Reading a nanobody interface, one mutation at a time

Our target is a DUF3775 domain-containing protein from Pseudomonadaceae.

Target sequence, numbered sequentially: MNHIKARIEALRKLVDEIKNAETIFERAALFAGIRGLADNLIDDESLNDFAKEKADNIRYHSAAALGLDFAGDHDAEAHLVWVYGDMDTLESAYD

Starting nanobody, numbered the same way: DVQLQASGGGSVQAGGSLRLSCVASQNITTFKAMGWYRQVPGSQRERVALIVSRKIFYAGSVEGRFTISRDNAKNSIYLQMNNLKPEDSAVYYCRAILDDVYWGQGTQVTVSS

Structure prediction before any mutation:
């Protein structure tokens, strides 16, 4: 459980840098870190399906927030807001 | 649907202050984010201030002069705008983000030199 909180905190630190990533290289490198942490959570057998769904959503919304994947009908900032929401939900589930 | 009502715009001389208000039609404690955006003719809307989670983001051009605040009991957010400059003249919009994105109608701010 403490390892899960530490991974969520690390993920939050990377997400906090999204607004500072200006070049395509910076955005791609930042997303590689975010995806790696999200994939690590998704692969964790101690997490239930709801928590894994939130980690999957973090991966998707982060790519859209960084302009690296399809954003649909919403702008990048809305996706960033949803990343924060999903991280808050995960953090609450493991307090 | 969420409805957002922005108010408090007006005309002021450079160096002056204004306070914008935005009232939501439902309990803002359920919102993922709320913020203020502005638009001048011919440009896209830009973020002025945003509350998301426990963080507040400001545009660099307004940092130190503008303060966003939130009053859950009144279902409202505010933008205190101090030391106003002519380049702050714009239509200001309130925005809320839940499972979807909602915009209020704009309120005009005009700062004369």
């Amino acid at each position: 459980m403490n390892h899960i909180k530490a991974r969520i905190e690390a993920l939050r630190k990377l997400v906090d840098e999204i607004k500072n990533a200006e070049t395509i290289f910076e955005r791609a490198a930042l997303f590689a870190g975010i995806r790696g942490l999200a994939d690590n959570l998704i692969d964790d057998e101690s997490l239930n399906d709801f928590a894994k769904e939130k980690a999957d959503n973090i991966r998707y919304h982060s790519a859209a927030a960084l302009g690296l994947d399809f954003a649909g009908d919403h702008d990048a900032e809305a996706h960033l807001v949803w990343v924060y929401g999903d991280m808050d939900t995960l953090e609450s589930a493991y307090d | 649907d969420v409805q957002l009502q922005a108010s408090g715009g007006g005309s002021v001389q450079a160096g002056g202050s204004l306070r914008l208000s935005c009232v939501a039609s439902q309990n803002i404690t359920t919102f993922k984010a709320m913020g203020w955006y502005r638009q001048v003719p011919g440009s896209q809307r830009e973020r002025v201030a945003l509350i998301v989670s426990r963080k507040i983001f400001y545009a660099g051009s307004v940092e130190g002069r503008f303060t966003i605040s939130r009053d859950n009991a009144k279902n409202s957010i505010y933008l205190q705008m101090n030391n106003l400059k002519p380049e702050d003249s714009a239509v200001y919009y309130c925005r809320a983000i839940l499972d979807d994105v909602y915009w209020g109608q704009g309120t005009q701010v005009t700062v004369s030199s």

No binding experiment stands behind anything I say today: the structures and the binding outcomes alike are computed predictions.

Round one is Lys55Ala + Ile97Tyr, in CDR2 and CDR3. This variant of the binder is predicted to engage the target less strongly than the parent sequence does. In the parent, the binder's Lys55 lies against the target's Tyr84 and forms a salt bridge with Asp16; Ala55 reaches neither. Ile97 sits against the target's Ala78, Val81 and Trp82, and Tyr97 trades Trp82 for Glu77. Losing the Lys55 charge probably hurts, but the pair can't tell us how the blame divides. The parent stays as it was.

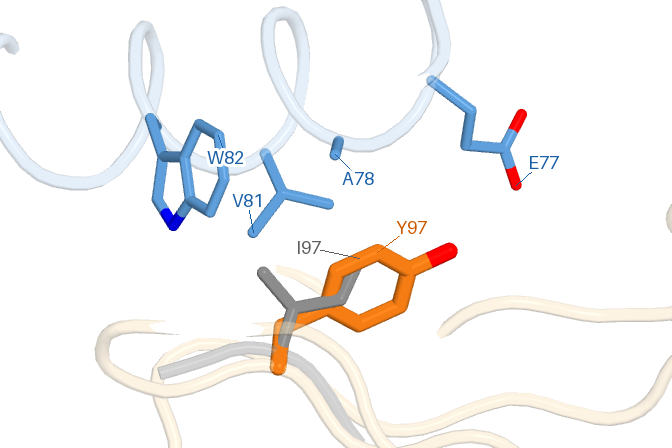
Close-up of Ile97Tyr with the target's Glu77, Ala78, Val81 and Trp82; the old side chain is gray, the new one orange and the target's residues blue. Only one of the repeated predictions is pictured each time, with dashes for its possible hydrogen bonds; the text follows the consensus of the predictions, so the two can differ.

Round two stays in CDR3, with Asp100Gly + Val101Ile. When you put these two into the binder, predicted affinity for the target falls, and by a lot. In the parent, Val101 nestles against the target's His74 and Trp82, while Asp100 only grazes the same two residues. With both changed, the model no longer places the binder with confidence, so there are no new contacts to read. Glycine's added backbone freedom may contribute, but that is a guess. We keep the parent.

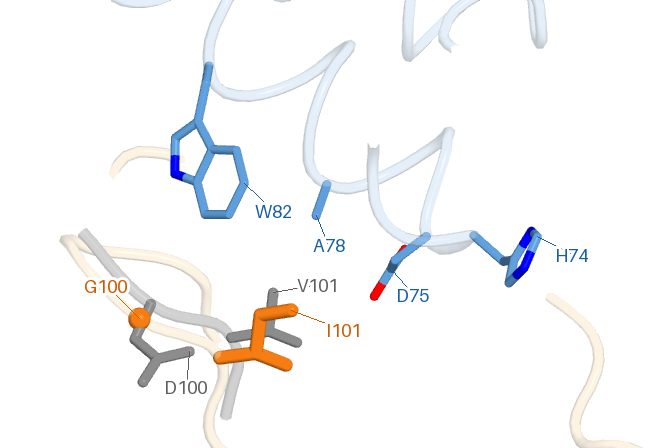
Close-up of Val101Ile and Asp100Gly with the target's His74, Asp75, Ala78 and Trp82.

Round three is Leu50Asn + Leu98Ile. For binding to the target, the pair is predicted to be detrimental. Leu50, in CDR2, rests against the target's Glu77, and Asn50 hydrogen-bonds to that residue instead. Leu98, in CDR3, uses its backbone to hydrogen-bond to Trp82, and Ile98 keeps that bond. Elsewhere, the binder's Val52 and Ser53 lose their contacts with Tyr84, and Ser53 loses its hydrogen bond to Asp88. One new polar contact probably doesn't repay those losses. The parent is unchanged.

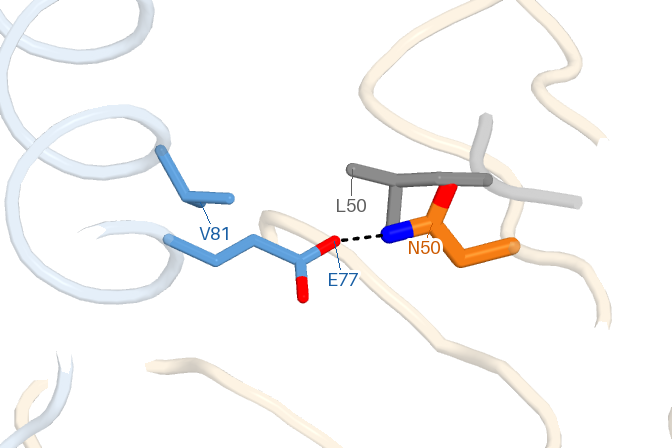
Close-up of Leu50Asn with the target's Glu77 and Val81.

Round four is Ala33Trp + Ile97Trp, one mutation in CDR1 and one in CDR3. Swapped into the parent sequence, the change is predicted to impair binding to the target severely. Ala33 is a small residue against the target's Val81, and Ile97 covers Ala78, Val81 and Trp82. With tryptophan at both positions, the model finds no placement it trusts. The likely reason is size: two bulky rings arrive where more compact side chains had fitted. We can't say which one does more harm. The parent carries on.

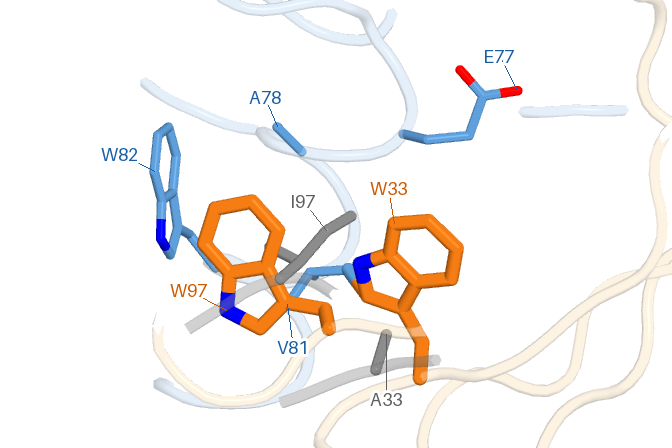
Close-up of Ile97Trp and Ala33Trp with the target's Glu77, Ala78, Val81 and Trp82.

Round five is a single mutation, Val101Pro, in CDR3. The prediction is that this binder binds much more weakly than the parent. Val101 touches the target's His74 and Trp82, and with proline there the modelled pose becomes unreliable. Proline restricts the backbone, so it may disturb the loop's shape as well as swapping the side chain. Because nothing else changed, this result belongs to position 101 alone. The parent remains.

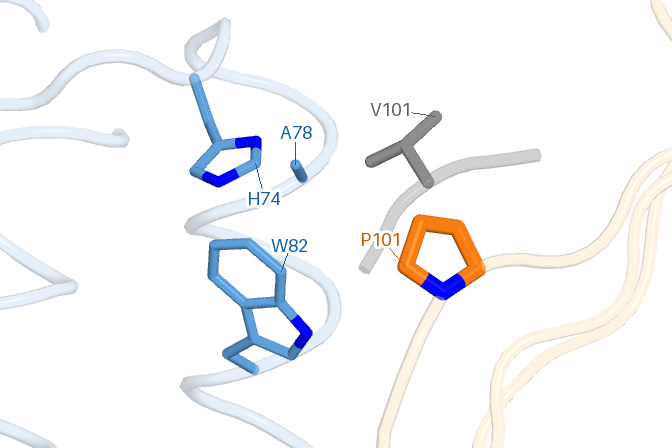
Close-up of Val101Pro with the target's His74, Ala78 and Trp82.

Round six is Lys32Ile + Asp100Leu, in CDR1 and CDR3. This variant is predicted to engage the target less strongly than the parent does. Lys32 skims the target's Val81, Trp82 and Gly85; Ile32 settles more firmly on Val81. Leu100 stays only lightly near Trp82, without Asp100's brush with His74. Meanwhile the binder's Ser53 loses Tyr84, Lys55 loses its packing on Asp16, and Val101 loses His74. The greasy contact gained at 32 probably doesn't cover that. Again, no change to the parent.

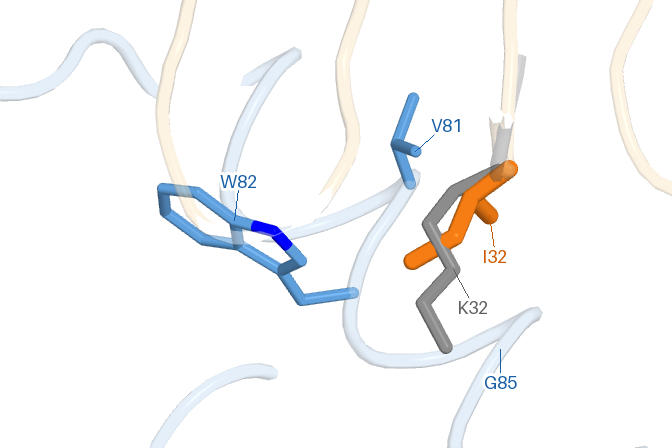
Close-up of Lys32Ile with the target's Val81, Trp82 and Gly85.

Round seven is Lys55Leu by itself. When you put it into the binder, predicted affinity for the target falls. Lys55 had its salt bridge with the target's Asp16 and its contact with Tyr84, and in this model Leu55 holds on to neither. Ser53 next door also loses Tyr84. The simplest inference is that an uncharged side chain can't replace the attraction to Asp16. The parent keeps its lysine.

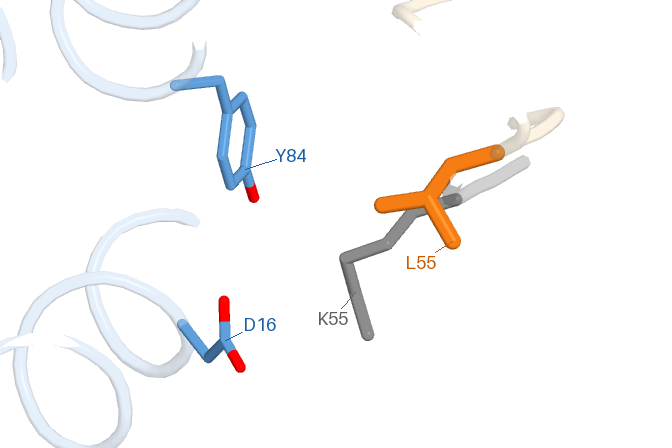
Close-up of Lys55Leu with the target's Asp16 and Tyr84.

Round eight is Ser53Phe + Leu98Ser. For binding to the target, the pair is predicted to be strongly detrimental. Ser53, in CDR2, touches the target's Tyr84 and hydrogen-bonds to Asp88. Phe53 covers Tyr84, Gly85 and Asp88, but it can't make that hydrogen bond. Ser98 keeps the backbone hydrogen bond to Trp82. The binder's Lys55 also loses its packing on Asp16 and ends up near Arg12, where two positive charges should repel. More surface covered, then, but seemingly of the wrong kind. The parent holds.

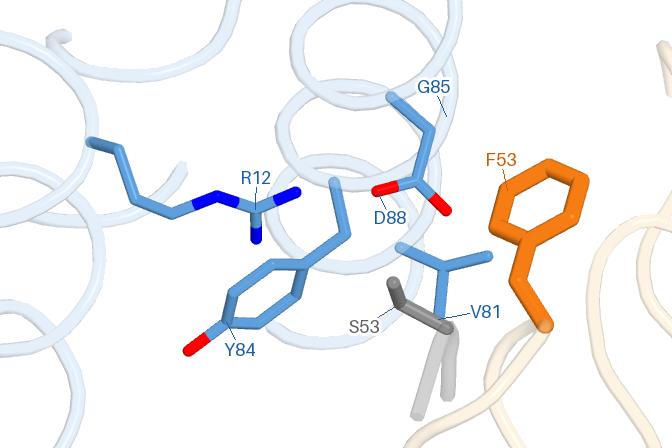
Close-up of Ser53Phe with the target's Arg12, Val81, Tyr84, Gly85 and Asp88.

Round nine is Lys32Tyr + Arg95His, in CDR1 and CDR3. Swapped into the parent, the change is predicted to impair binding to the target badly. Lys32 was only a light contact. Arg95 was a major one, with salt bridges to the target's Asp75 and Glu77. The new pose isn't trustworthy, so we can't trace what replaces them. Histidine is a less dependable positive charge than arginine, which may matter beside two acids, though Lys32Tyr is tangled up in the result. The parent stands.

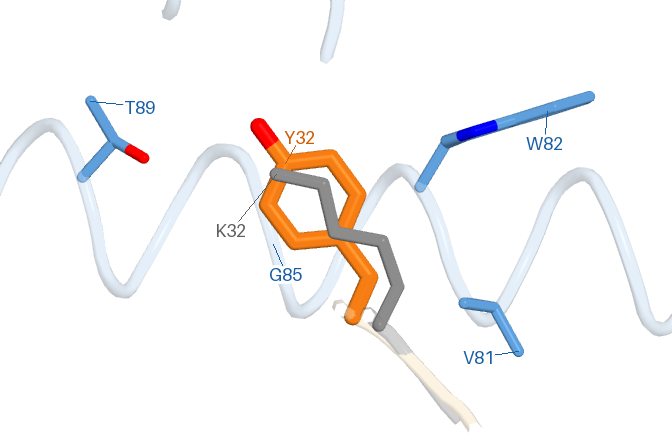
Close-up of Lys32Tyr with the target's Val81, Trp82, Gly85 and Thr89.

Round ten is Ser53His + Arg95Lys. The prediction is that this binder binds far more weakly than the parent. At 53, the parent's serine has its hydrogen bond to the target's Asp88; at 95, its arginine bridges Asp75 and Glu77. Lysine keeps the positive charge, so charge alone doesn't explain the drop. With no dependable pose and two mutations at once, the cause stays open. Nothing is carried forward.

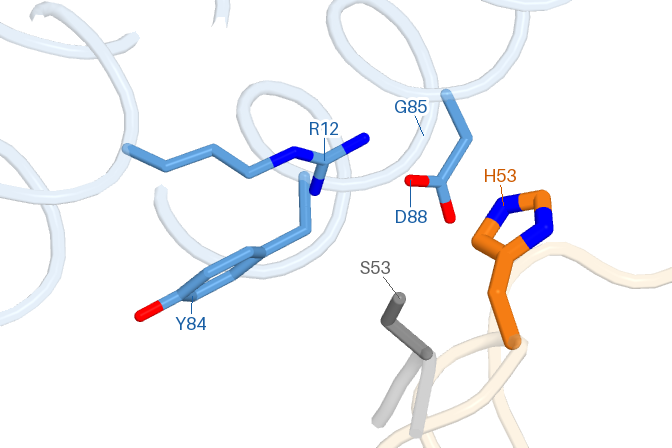
Close-up of Ser53His with the target's Arg12, Tyr84, Gly85 and Asp88.

Round eleven is Lys32Phe + Arg54Asn, in CDR1 and CDR2. This variant is predicted to engage the target much less strongly than the parent does. Phe32 actually gains, lying against the target's Val81, Trp82 and Gly85. Asn54 drops Arg54's faint contact with Glu91. But Val52 loses Val81, Ser53 loses Tyr84, and Lys55 loses its packing on Asp16. It looks as though the aromatic ring's gain is paid for across CDR2, though Arg54Asn may share the cost. The parent is still the starting sequence.

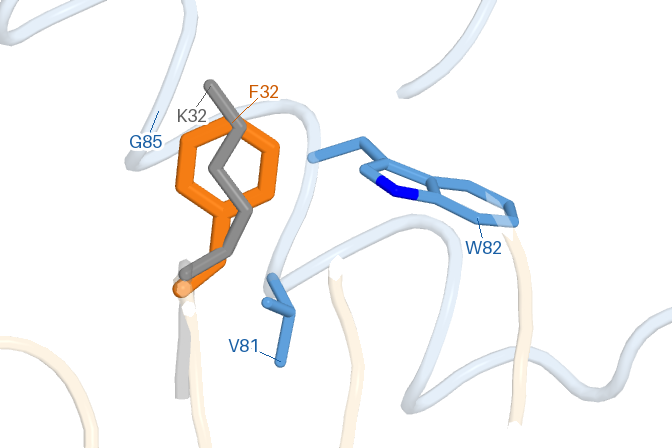
Close-up of Lys32Phe with the target's Val81, Trp82 and Gly85.

Round twelve is Lys55Leu + Phe57Leu, both in CDR2. When you put this pair into the binder, predicted affinity for the target rises. Leu55 now rests on the target's Tyr84, and Leu57 keeps Phe57's contact with Lys19. The costs are the salt bridge from 55 to Asp16 and the one from Arg95 to Glu77. Remember that Lys55Leu alone was predicted to hurt. So Phe57Leu makes the difference in this setting, perhaps because a smaller side chain at 57 lets Leu55 settle. Phe57Leu alone is untested. Both mutations join the parent sequence.

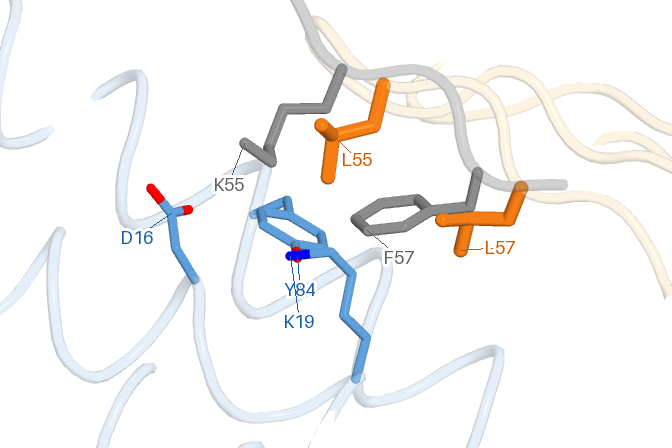
Close-up of Lys55Leu and Phe57Leu with the target's Asp16, Lys19 and Tyr84.

Round thirteen is Ala33Gly, in CDR1, on that new parent. For binding to the target, it is predicted to be beneficial. Ala33 touched the target's Val81, and Gly33 does so only lightly. In exchange, the binder's Leu50 now reaches Val81 while keeping Glu77. A plausible reading is that removing even a methyl group makes room for the larger hydrophobic side chain. Gly33 is carried forward, alongside Leu55 and Leu57.

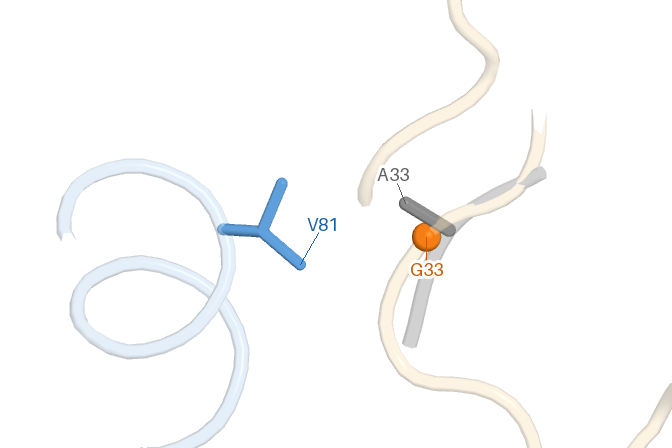
Close-up of Ala33Gly with the target's Val81.

Round fourteen is Ser53Met + Leu98Phe. Swapped into the parent, the change is predicted to impair binding to the target severely. In this parent, Ser53 hydrogen-bonds to both Arg12 and Asp88 of the target and touches Tyr84. Met53 covers Tyr84, Gly85 and Asp88 but makes no hydrogen bonds. Phe98 keeps the backbone bond to Trp82, and Leu50 loses Val81. A greasy side chain probably suits this charged spot poorly, although Leu98Phe could be adding to the damage. The parent is kept.

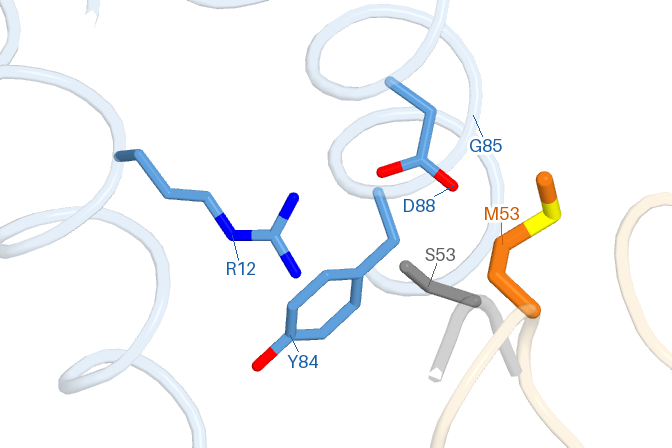
Close-up of Ser53Met with the target's Arg12, Tyr84, Gly85 and Asp88.

Round fifteen is Leu55Tyr + Arg95Met. The prediction is that this binder binds far more weakly than the parent. Tyr55 looks good on paper: it keeps the target's Tyr84 and adds packing and a hydrogen bond to Asp16. Met95, however, has no charge to offer, and Arg95's salt bridge with Asp75 disappears. The binder's Arg47 and Leu50 also lose their packing on Glu77. The missing charge is a reasonable suspect, not a proven one. The parent doesn't move.

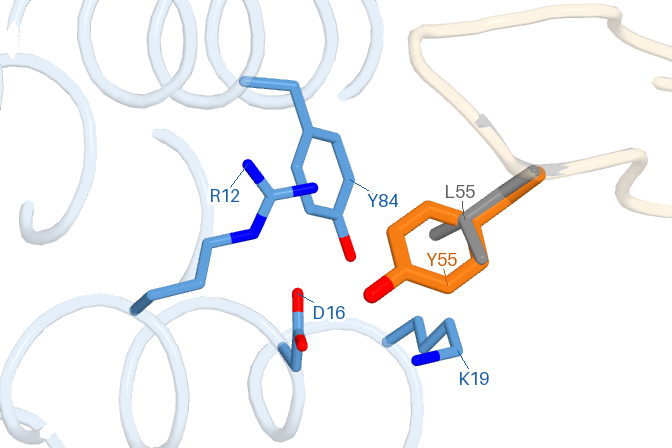
Close-up of Leu55Tyr with the target's Arg12, Asp16, Lys19 and Tyr84.

Round sixteen is Leu50Gly, alone. This variant is predicted to engage the target much less strongly than the parent does. Leu50 had contacts with the target's Glu77 and Val81, and glycine, with no side chain, has neither. Tyr37 also loses its packing on Glu77. There are gains: Val52 reaches Leu80, Leu55 reaches Lys19, and Arg95 regains a salt bridge with Glu77. Together they don't seem to make up for the missing hydrophobic side chain. Leu50 stays in the parent.

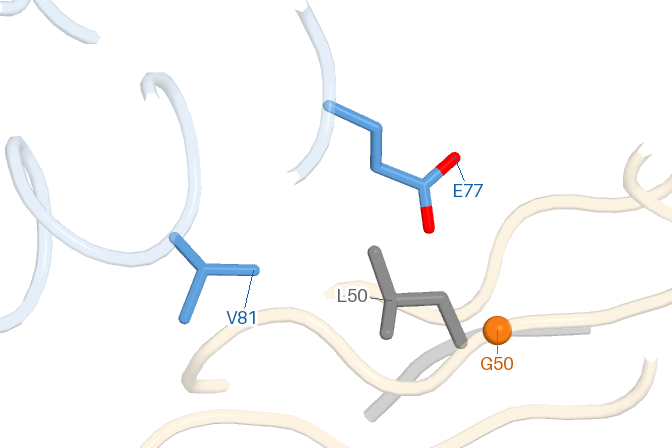
Close-up of Leu50Gly with the target's Glu77 and Val81.

Round seventeen is Ser53Asn, also alone. When you put it into the binder, predicted affinity for the target falls. Asn53 keeps the hydrogen bond to the target's Asp88, but the one to Arg12 and the contact with Tyr84 are gone. Asparagine is polar too, so polarity by itself isn't enough here; its larger size may be what upsets the fit. Ser53 stays.

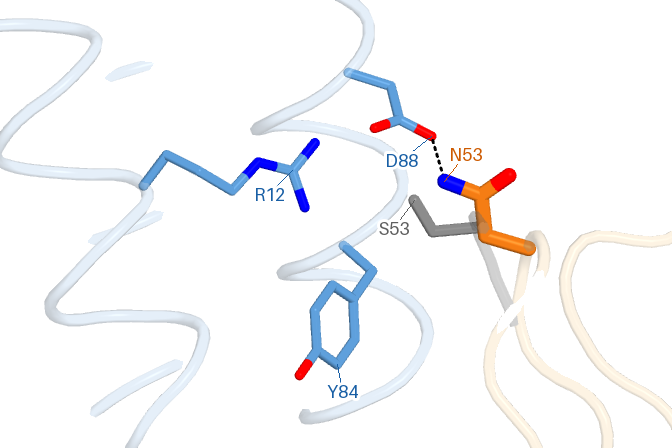
Close-up of Ser53Asn with the target's Arg12, Tyr84 and Asp88.

Round eighteen is Leu50Gln + Leu57Tyr, both in CDR2. For binding to the target, the pair is predicted to be strongly detrimental. Gln50 only skims the target's Val81 and leaves Glu77, while Tyr57 loses Lys19. Tyr37 loses its packing on Glu77 as well, though Arg95 regains a salt bridge there. Swapping a hydrophobic side chain for a polar one at 50 probably hurts, but Leu57Tyr shares the round. The parent is unchanged.

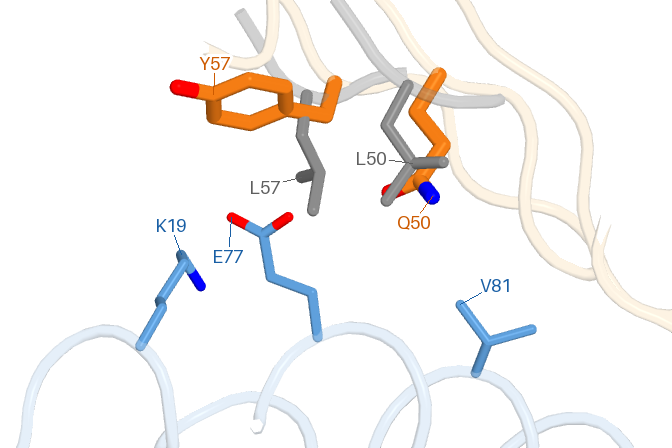
Close-up of Leu50Gln and Leu57Tyr with the target's Lys19, Glu77 and Val81.

That was the last round. The overall best is the starting sequence plus Lys55Leu, Phe57Leu and Ala33Gly, and it is predicted to bind far more strongly than the start.

Final sequence: DVQLQASGGGSVQAGGSLRLSCVASQNITTFKGMGWYRQVPGSQRERVALIVSRLILYAGSVEGRFTISRDNAKNSIYLQMNNLKPEDSAVYYCRAILDDVYWGQGTQVTVSS

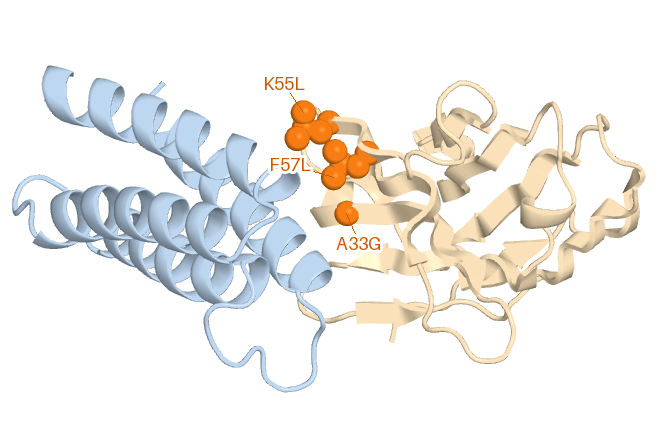
The whole final complex, with the target in pale blue, the binder in pale orange and the side chains that differ from the start as orange spheres.

So what does this target want, as far as the predictions go? They favor a compact hydrophobic patch ringed by polar and charged contacts. At the center are the target's Val81 and Trp82. Leucine is favored at 50: glycine fails there alone, and asparagine and glutamine fail in pairs. Isoleucine at 97 and valine at 101 do best among what was tried, and proline at 101 is one to avoid. Keep 33 tiny, since glycine beats alanine.

Around the edge, position 53 wants serine, small and able to hydrogen-bond to Arg12 and Asp88. Asparagine is worse on its own, and every larger replacement came out worse in a pair. Arginine at 95 faces Asp75; histidine, lysine and methionine all did badly, though always with a partner mutation. Tyr37 and Arg47 both meet Glu77, but neither was ever varied.

Leucines at 55 and 57 are favored together, not leucine at 55 alone. At 98, the backbone bond to Trp82 survived every replacement, yet each of those pairs lost, so leucine is the safe choice. Swaps at 32, 54 and 100 also lost, but only in pairs, so hold those lessons loosely. Above all, be wary of adding bulk just to cover more surface: here, the predictions reward fit.